Changing a minibinder against TfoX, side chain by side chain

The target was the competence protein TfoX from Paenibacillaceae, or possibly one domain of it.

Target sequence: MLMKKTMGLKNIGAKTEPWLREVGVNGYNDLNRIGSVETYRRLKSMYPDKINLLALYALEAALWNIHWLELAPDVKEQLKHEAQAALANTHNSPD

Starting binder, a 90-residue minibinder and the first template: SNDGEDNAIDYRQEIRDAIREMRRNPRRARREIRELRRRNQRVYGRFERLFERFLRRVMSRYRERGFEEYALRQLDRFFEDMDEEVQRSQ

Here is the predicted structure of the unmutated complex.
């Protein structure tokens, strides 16, 4: 059975949308407010075996309304560094 | 959104799901992975060489211990290779 996407976010399909809802993202406005890096951090926390940097790039590209393959290399490097810092803060917590 | 052109995370996840079934039913899993590629070909069809390399690597080792971890690394490599190829063509 084909699931129907409802968020209208480029790079984000109907299979992924339930995961975004679980972390507080129900559409563009939520994604823009929370940001790609924090959304990625939440998703990675919930689904560490399913979520990798592809998701981070896809989320940022969705904010730009472009495909993830069109995201500029310098933007991807910046996102990677921010995500590393965000995950490190999570790991630096006492548990 | 329309069709597979804007669902990169779904595409990866669907291939990952097929990989998880490969040991039990390898011919079905291969068929499913090829169908997933076909449904997503608008965006990803230009990367046939990379896809075939990925699939060959996965199909050659599905009986081995640690297959799932290996195959998921190959899947991530496939997406990285597509990104690198786009970057080189700019």
């Amino acid at each position: 059975m084909l699931m129907k996407k409802t968020m209208g976010l480029k790079n984000i399909g109907a299979k992924t949308e339930p995961w975004l809802r679980e972390v507080g993202v129900n559409g563009y406005n939520d994604l823009n407010r929370i940001g790609s890096v924090e959304t990625y951090r939440r998703l990675k926390s919930m689904y560490p075996d399913k979520i990798n940097l592809l998701a981070l790039y896809a989320l940022e590209a969705a904010l730009w309304n472009i495909h993830w393959l069109e995201l500029a290399p310098d933007v991807k490097e910046q996102l990677k560094h921010e995500a590393q810092a965000a995950l490190a803060n999570t790991h630096n917590s006492p548990d | 959104s329309n069709d597979g052109e804007d669902n990169a995370i779904d595409y990866r996840q669907e291939i990952r799901d097929a990989i998880r079934e490969m040991r039990r039913n390898p011919r079905r899993a291969r068929r499913e992975i090829r169908e997933l590629r076909r449904r997503n070909q608008r965006v990803y069809g230009r990367f046939e060489r990379l896809f075939e390399r990925f699939l060959r690597r996965v199909m050659s080792r599905y009986r081995e211990r640690g297959f799932e971890e290996y195959a998921l690394r190959q899947l991530d490599r496939f997406f990285e290779d597509m990104d690198e190829e786009v970057q080189r063509s700019q």

Nothing was measured in a lab, so every structure and outcome here is a computed prediction.

The first design carried R12→Y, and its predicted engagement of the target intensified. In the binder's first helix, arginine had hydrogen-bonded to the backbone of target K50 and rested against N52 and L54. Tyrosine kept the L54 contact and hydrogen-bonded to N52, while binder Q13 took over the bond to K50. A ring with a polar tip plausibly suited a spot where a greasy leucine sits beside an asparagine. This design became the template.

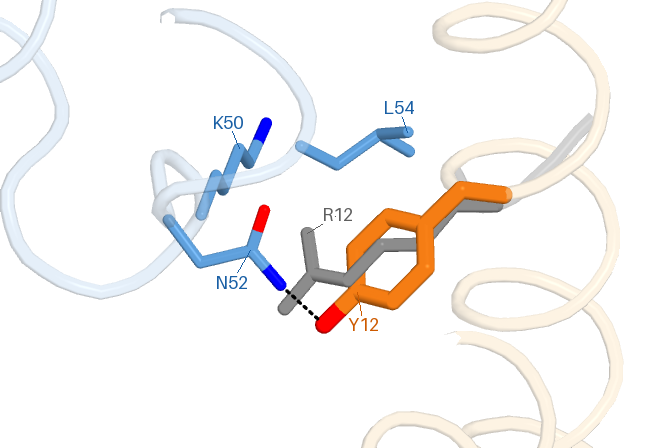
R12→Y beside target K50, N52 and L54, with the old side chain in gray, the new one in orange and the target's residues in blue. In every panel, a dashed line is a polar contact in that particular model; a bond that most other predictions lack is treated as absent in the text.

The computed call for V43→Y/M59→E was that binding went sharply up. Valine, in a binder loop, had leaned on target H67. Tyrosine did so too, and also reached target K10 with a hydrogen bond, while its neighbor Y44 gained contact with target L69. Position 59, in the third helix, had no lasting contact with the target as either residue. Tyrosine's longer reach is the more visible explanation, but neither change was tested alone. Both were carried into the template.

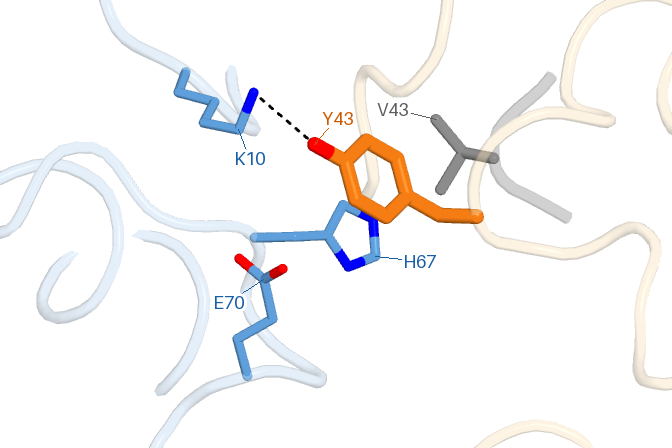
V43→Y with target K10, H67 and E70.

Modeling suggested that, upon Q13→I, the binder retained about the same affinity. Glutamine, in the first helix, had lain against target K15 and W19 and hydrogen-bonded to the K50 backbone. Isolated from that polar role by its all-carbon side chain, isoleucine simply nestled against those same residues. The hydrogen bond was apparently dispensable, or else the nonpolar contact made up for it. The template kept Q13.

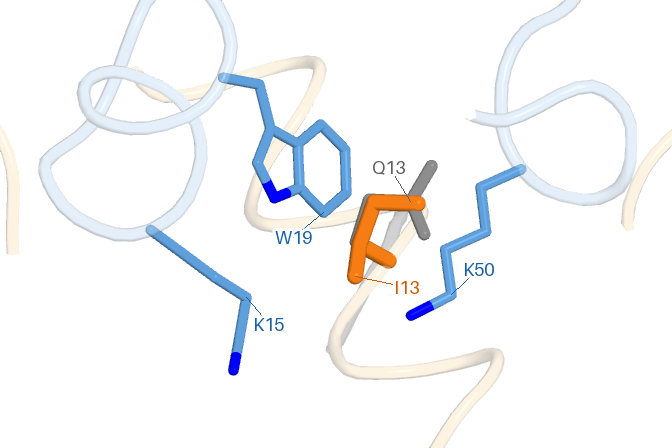
Q13→I with target K15, W19 and K50.

With D83→P, affinity was expected to decrease. Aspartate, in the fourth helix, had sat against target W68 and formed a salt bridge with K76. Proline touched W68 and L69 but had no charge to offer the lysine. Binder F79 also lost contact with W68, and Y43 lost its bond to target K10. The missing salt bridge and proline's tendency to distort helices could both have contributed. The change was dropped.

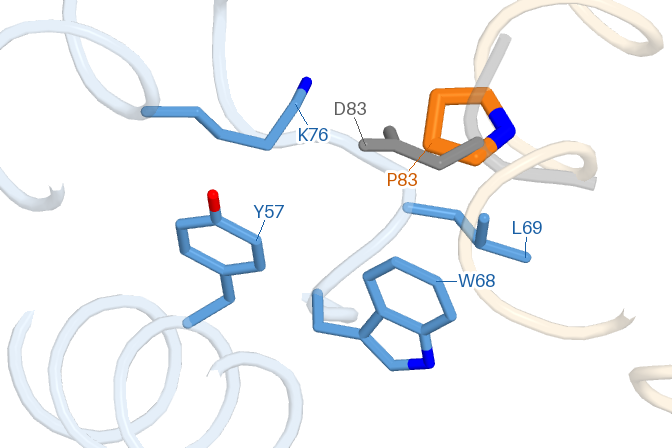
D83→P with target Y57, W68, L69 and K76.

D83→G amounted to a major downgrade in predicted binding. With no side chain, glycine gave up both the salt bridge to target K76 and the contact with W68, and only grazed L69. The binder's loop also lost hydrogen bonds, from Y43 to target K10 and from Y44 to H67. Proline and glycine both removed the charge, which pointed to a role for the salt bridge, though both are also poor helix formers. D83 stayed.

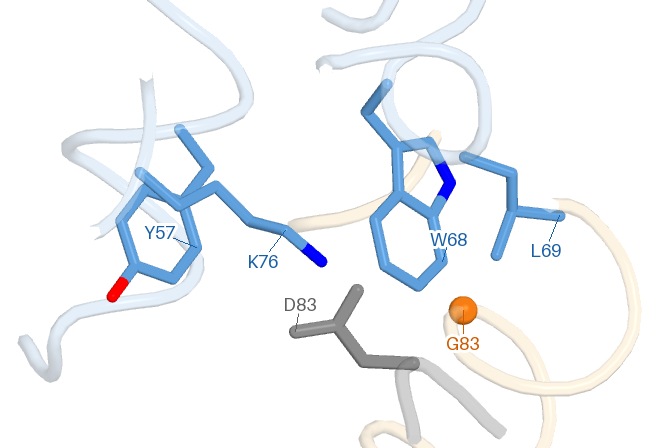
D83→G with target Y57, W68, L69 and K76.

I9→F was likely beneficial for binding, relative to the template. Isoleucine, early in the first helix, had touched target T16, A55 and A58. Phenylalanine let go of A58 but spread across T16, W19, I51, L54 and A55, and the backbone hydrogen bond to target N11 survived. Next door, binder D10 gained a bond to the backbone of target G13. The broad ring seemed to fill this mostly hydrophobic patch more completely than isoleucine had. F9 joined the template.

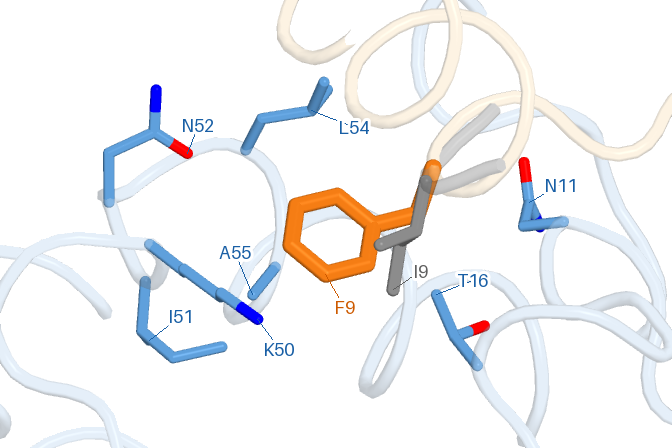
I9→F with target N11, T16, K50, I51, N52, L54 and A55.

Predicted engagement by the M82→W/D83→W variant waned drastically. In the fourth helix, methionine had only brushed target L69, while aspartate had held W68 and K76. The model could not place the new binder with any confidence, so there were no new contacts to read. Adjacent tryptophans may have been too bulky, and the salt bridge was no longer possible, but the blame could not be divided between the changes. Neither was kept.

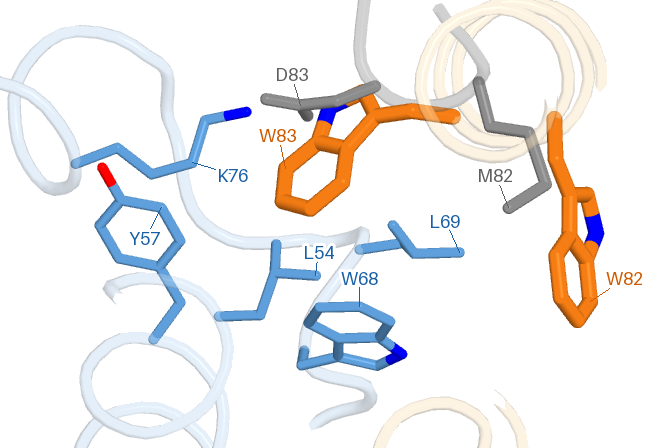
M82→W/D83→W with target L54, Y57, W68, L69 and K76.

For L72→N, the computed call was that binding stayed flat. This position in the fourth helix made no consistent contact with the target as either leucine or asparagine. Trading a greasy side chain for a polar one presumably mattered little because it lay off the interface. The template kept L72.

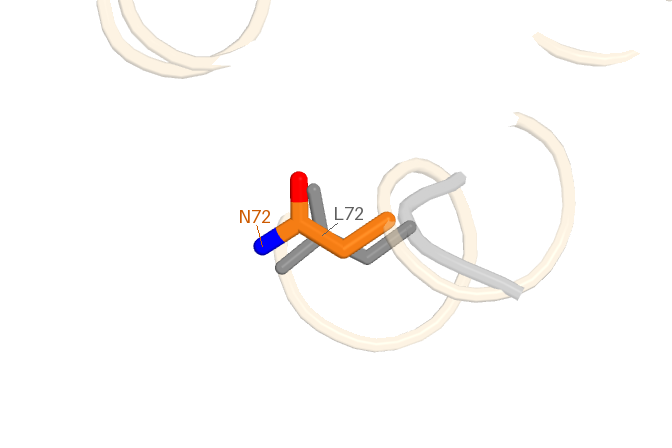
L72→N, with no target residue close enough to be drawn.

Upon N7→W/D10→W, the modeled binder lost much of its affinity. N7, in the loop before the first helix, had hydrogen-bonded to target K5 and touched G13. D10 had hydrogen-bonded to target T16 and to the backbone of G13, A14 and K15. A small carboxylate is well suited to accepting bonds from backbone NH groups, a job tryptophan cannot do. No reliable bound arrangement emerged, and either change could have been responsible. Both were discarded.

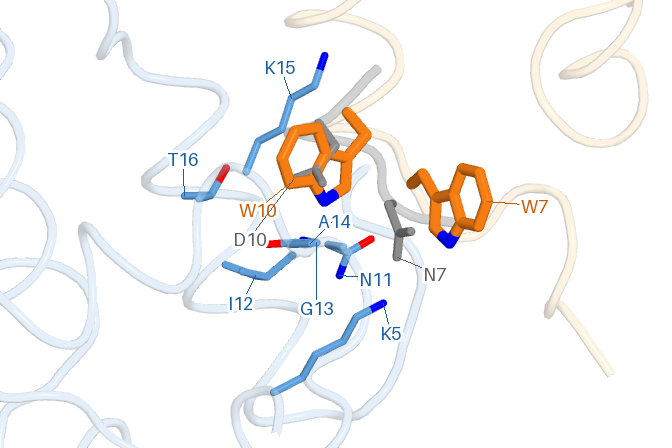
N7→W/D10→W with target K5, N11, I12, G13, A14, K15 and T16.

In the case of A8→Y, affinity was expected to fall steeply. Alanine, at the start of the first helix, had tucked against target N11 and H67 and made a backbone-to-backbone hydrogen bond with N11. Tyrosine reached L54, A58 and W68 instead, and that bond disappeared. Binder N7 and D10 lost their bonds to target K5 and G13, and F9 lost contact with L54. The large ring probably pushed this end of the helix out of place, costing more than its new contacts repaid. A8 stayed.

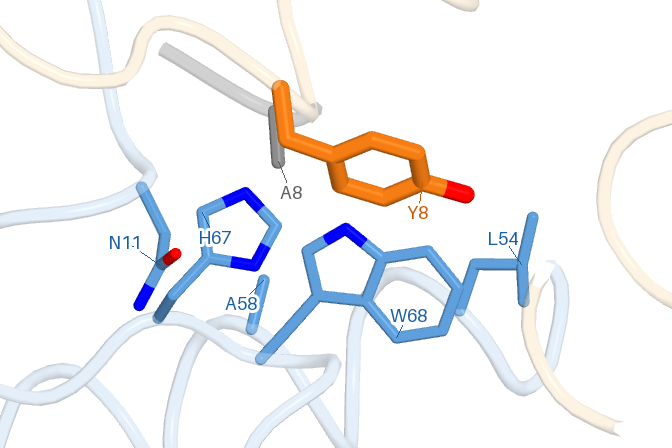
A8→Y with target N11, L54, A58, H67 and W68.

Y12→Q came out as a large downgrade to modeled binding. Like tyrosine, glutamine hydrogen-bonded to target N52 and touched L54, but it no longer lay against N52. Elsewhere, binder A8, F9 and Y43 lost their packing against target N11, L54 and H67, respectively. The hydrogen bond alone was evidently not enough. Since tyrosine had also outperformed arginine, its flat, rigid ring seemed to give support that flexible polar chains could not. The template kept Y12.

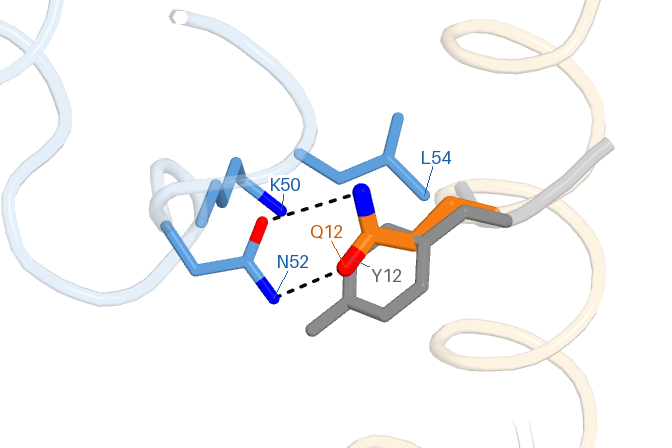
Y12→Q with target K50, N52 and L54.

E14→A was likely detrimental to binding. Both glutamate and alanine touched target K15 from the first helix, and the only contact lost was some way off, between binder N7 and target K5. The contacts did not really explain this result. Glutamate's negative charge may have helped near the lysine even without a salt bridge. The change was not kept.

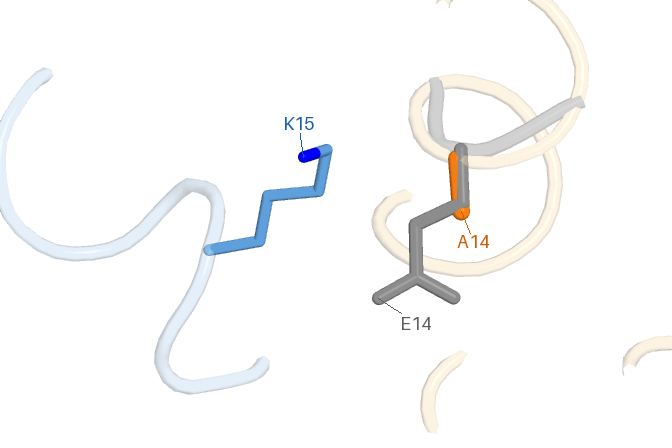
E14→A with target K15.

Predicted engagement by the A8→V variant persisted essentially unchanged. Valine traded alanine's contact with target H67 for L54 and W68 and, unlike tyrosine, preserved the backbone hydrogen bond to N11. Binder F47, D83 and V86 gained contact with target L69, while Y44 lost it. Position 8 appeared to have room for a little extra bulk as long as the backbone pairing held, though the bulk brought no clear benefit. The template kept alanine.

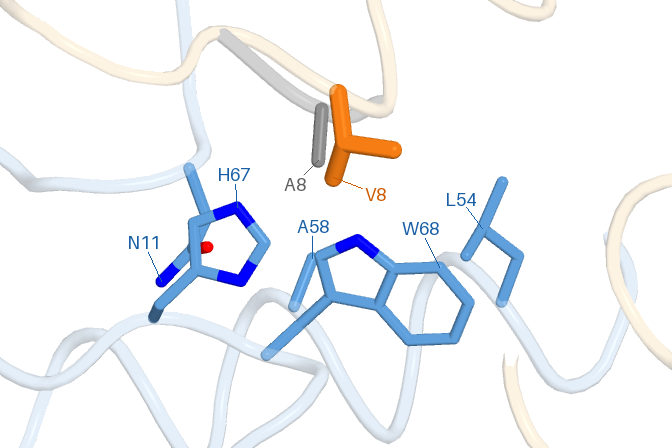
A8→V with target N11, L54, A58, H67 and W68.

The prediction for D10→S was that binding went far down. Of aspartate's hydrogen bonds to target G13, A14, K15 and T16, serine kept only the one to the G13 backbone. Binder N7 and D76 also lost their bonds to target K5 and N52. A short, neutral hydroxyl apparently could not replace a carboxylate cupped by the turn leading into a target helix. This showed that changing D10 alone could do serious harm, and the aspartate stayed.

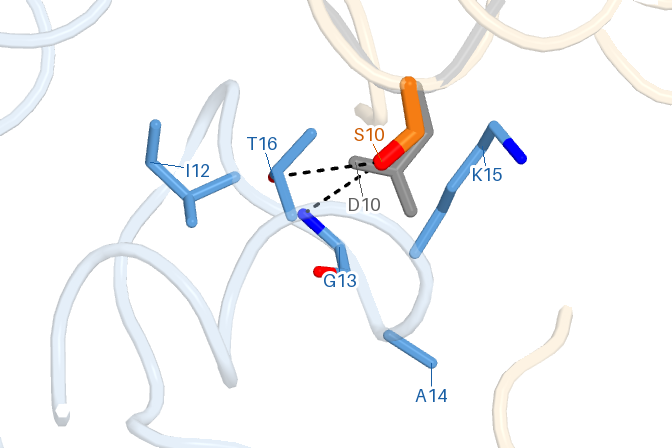
D10→S with target I12, G13, A14, K15 and T16.

Modeling suggested that Q13→W cost the binder a great deal of affinity. Tryptophan touched target K15, T16 and W19, as glutamine had, and rested on K50 without bonding to its backbone. Isoleucine had given up that bond harmlessly in an earlier template, so size was the likelier problem. Consistent with crowding, binder F9, D10 and Y12 lost their packing against target I51, T16 and N52, respectively. Q13 remained.

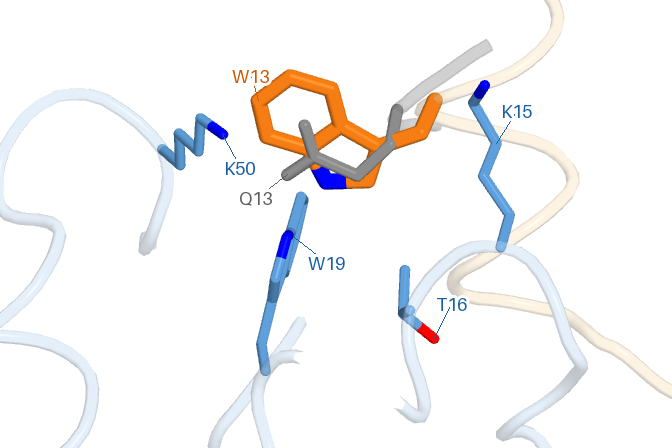
Q13→W with target K15, T16, W19 and K50.

With A8→G/D83→T, affinity for the target was expected to drop. Glycine kept the backbone bond to target N11 but lost alanine's packing against N11 and H67. Threonine only skimmed target L69 and K76, with no salt bridge or W68 contact. A new salt bridge from binder D17 to target K50 did not make up the difference. The result fit the earlier losses at position 83, although glycine may have contributed too. Neither change was adopted.

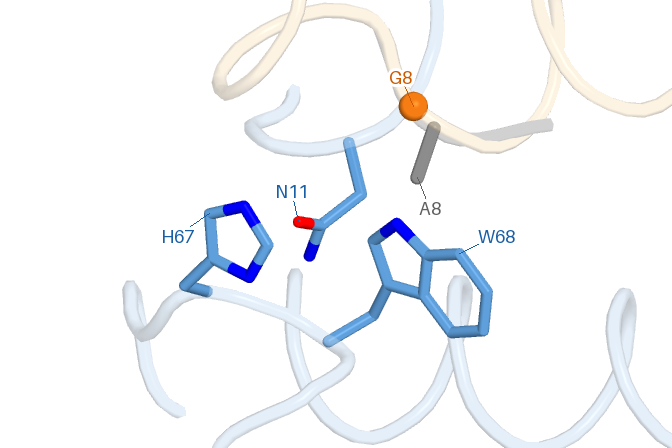
A8→G with target N11, H67 and W68.

The best design overall was therefore the template carrying I9→F/R12→Y/V43→Y/M59→E. It was predicted to bind far better than the starting binder, with a confidently modeled interface.

Final sequence: SNDGEDNAFDYYQEIRDAIREMRRNPRRARREIRELRRRNQRYYGRFERLFERFLRRVESRYRERGFEEYALRQLDRFFEDMDEEVQRSQ

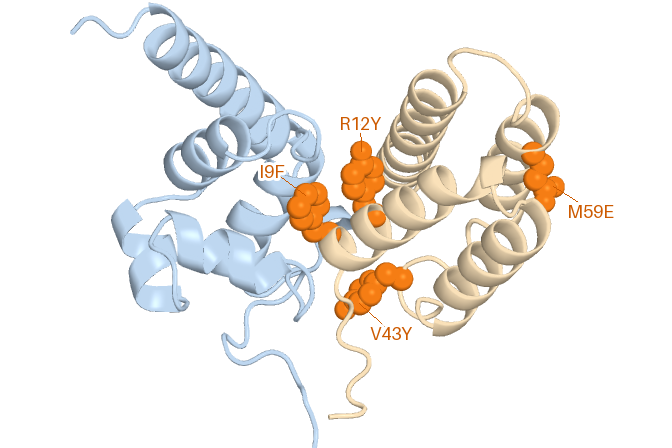
The whole final complex, with the target in pale blue, the binder in pale orange and the side chains that differ from the start as orange spheres.

The predictions favored a binder anchored by the start of its first helix, with its backbone paired to target N11. They favored phenylalanine at 9 for the hydrophobic patch around target W19, I51, L54 and A55, aspartate at 10 for the turn from G13 to T16, and tyrosine at 12 against N52 and L54. The neighbors did best at modest size, with alanine or valine at 8 and glutamine or isoleucine at 13, and glutamate was preferred to alanine at 14, beside target K15.

Farther along the binder, the predictions favored aspartate at 83, against target W68 and K76, and the pairing of Y43 with E59. In the final model Y43 still rested on target H67, next to Y44, though its bond to K10 was no longer seen. The things to avoid were large rings at 8 and 13, giving up the ring at 12, and replacing the acids at 10, 14 or 83. Aromatic side chains were predicted to help where they fit the surface without displacing their neighbors.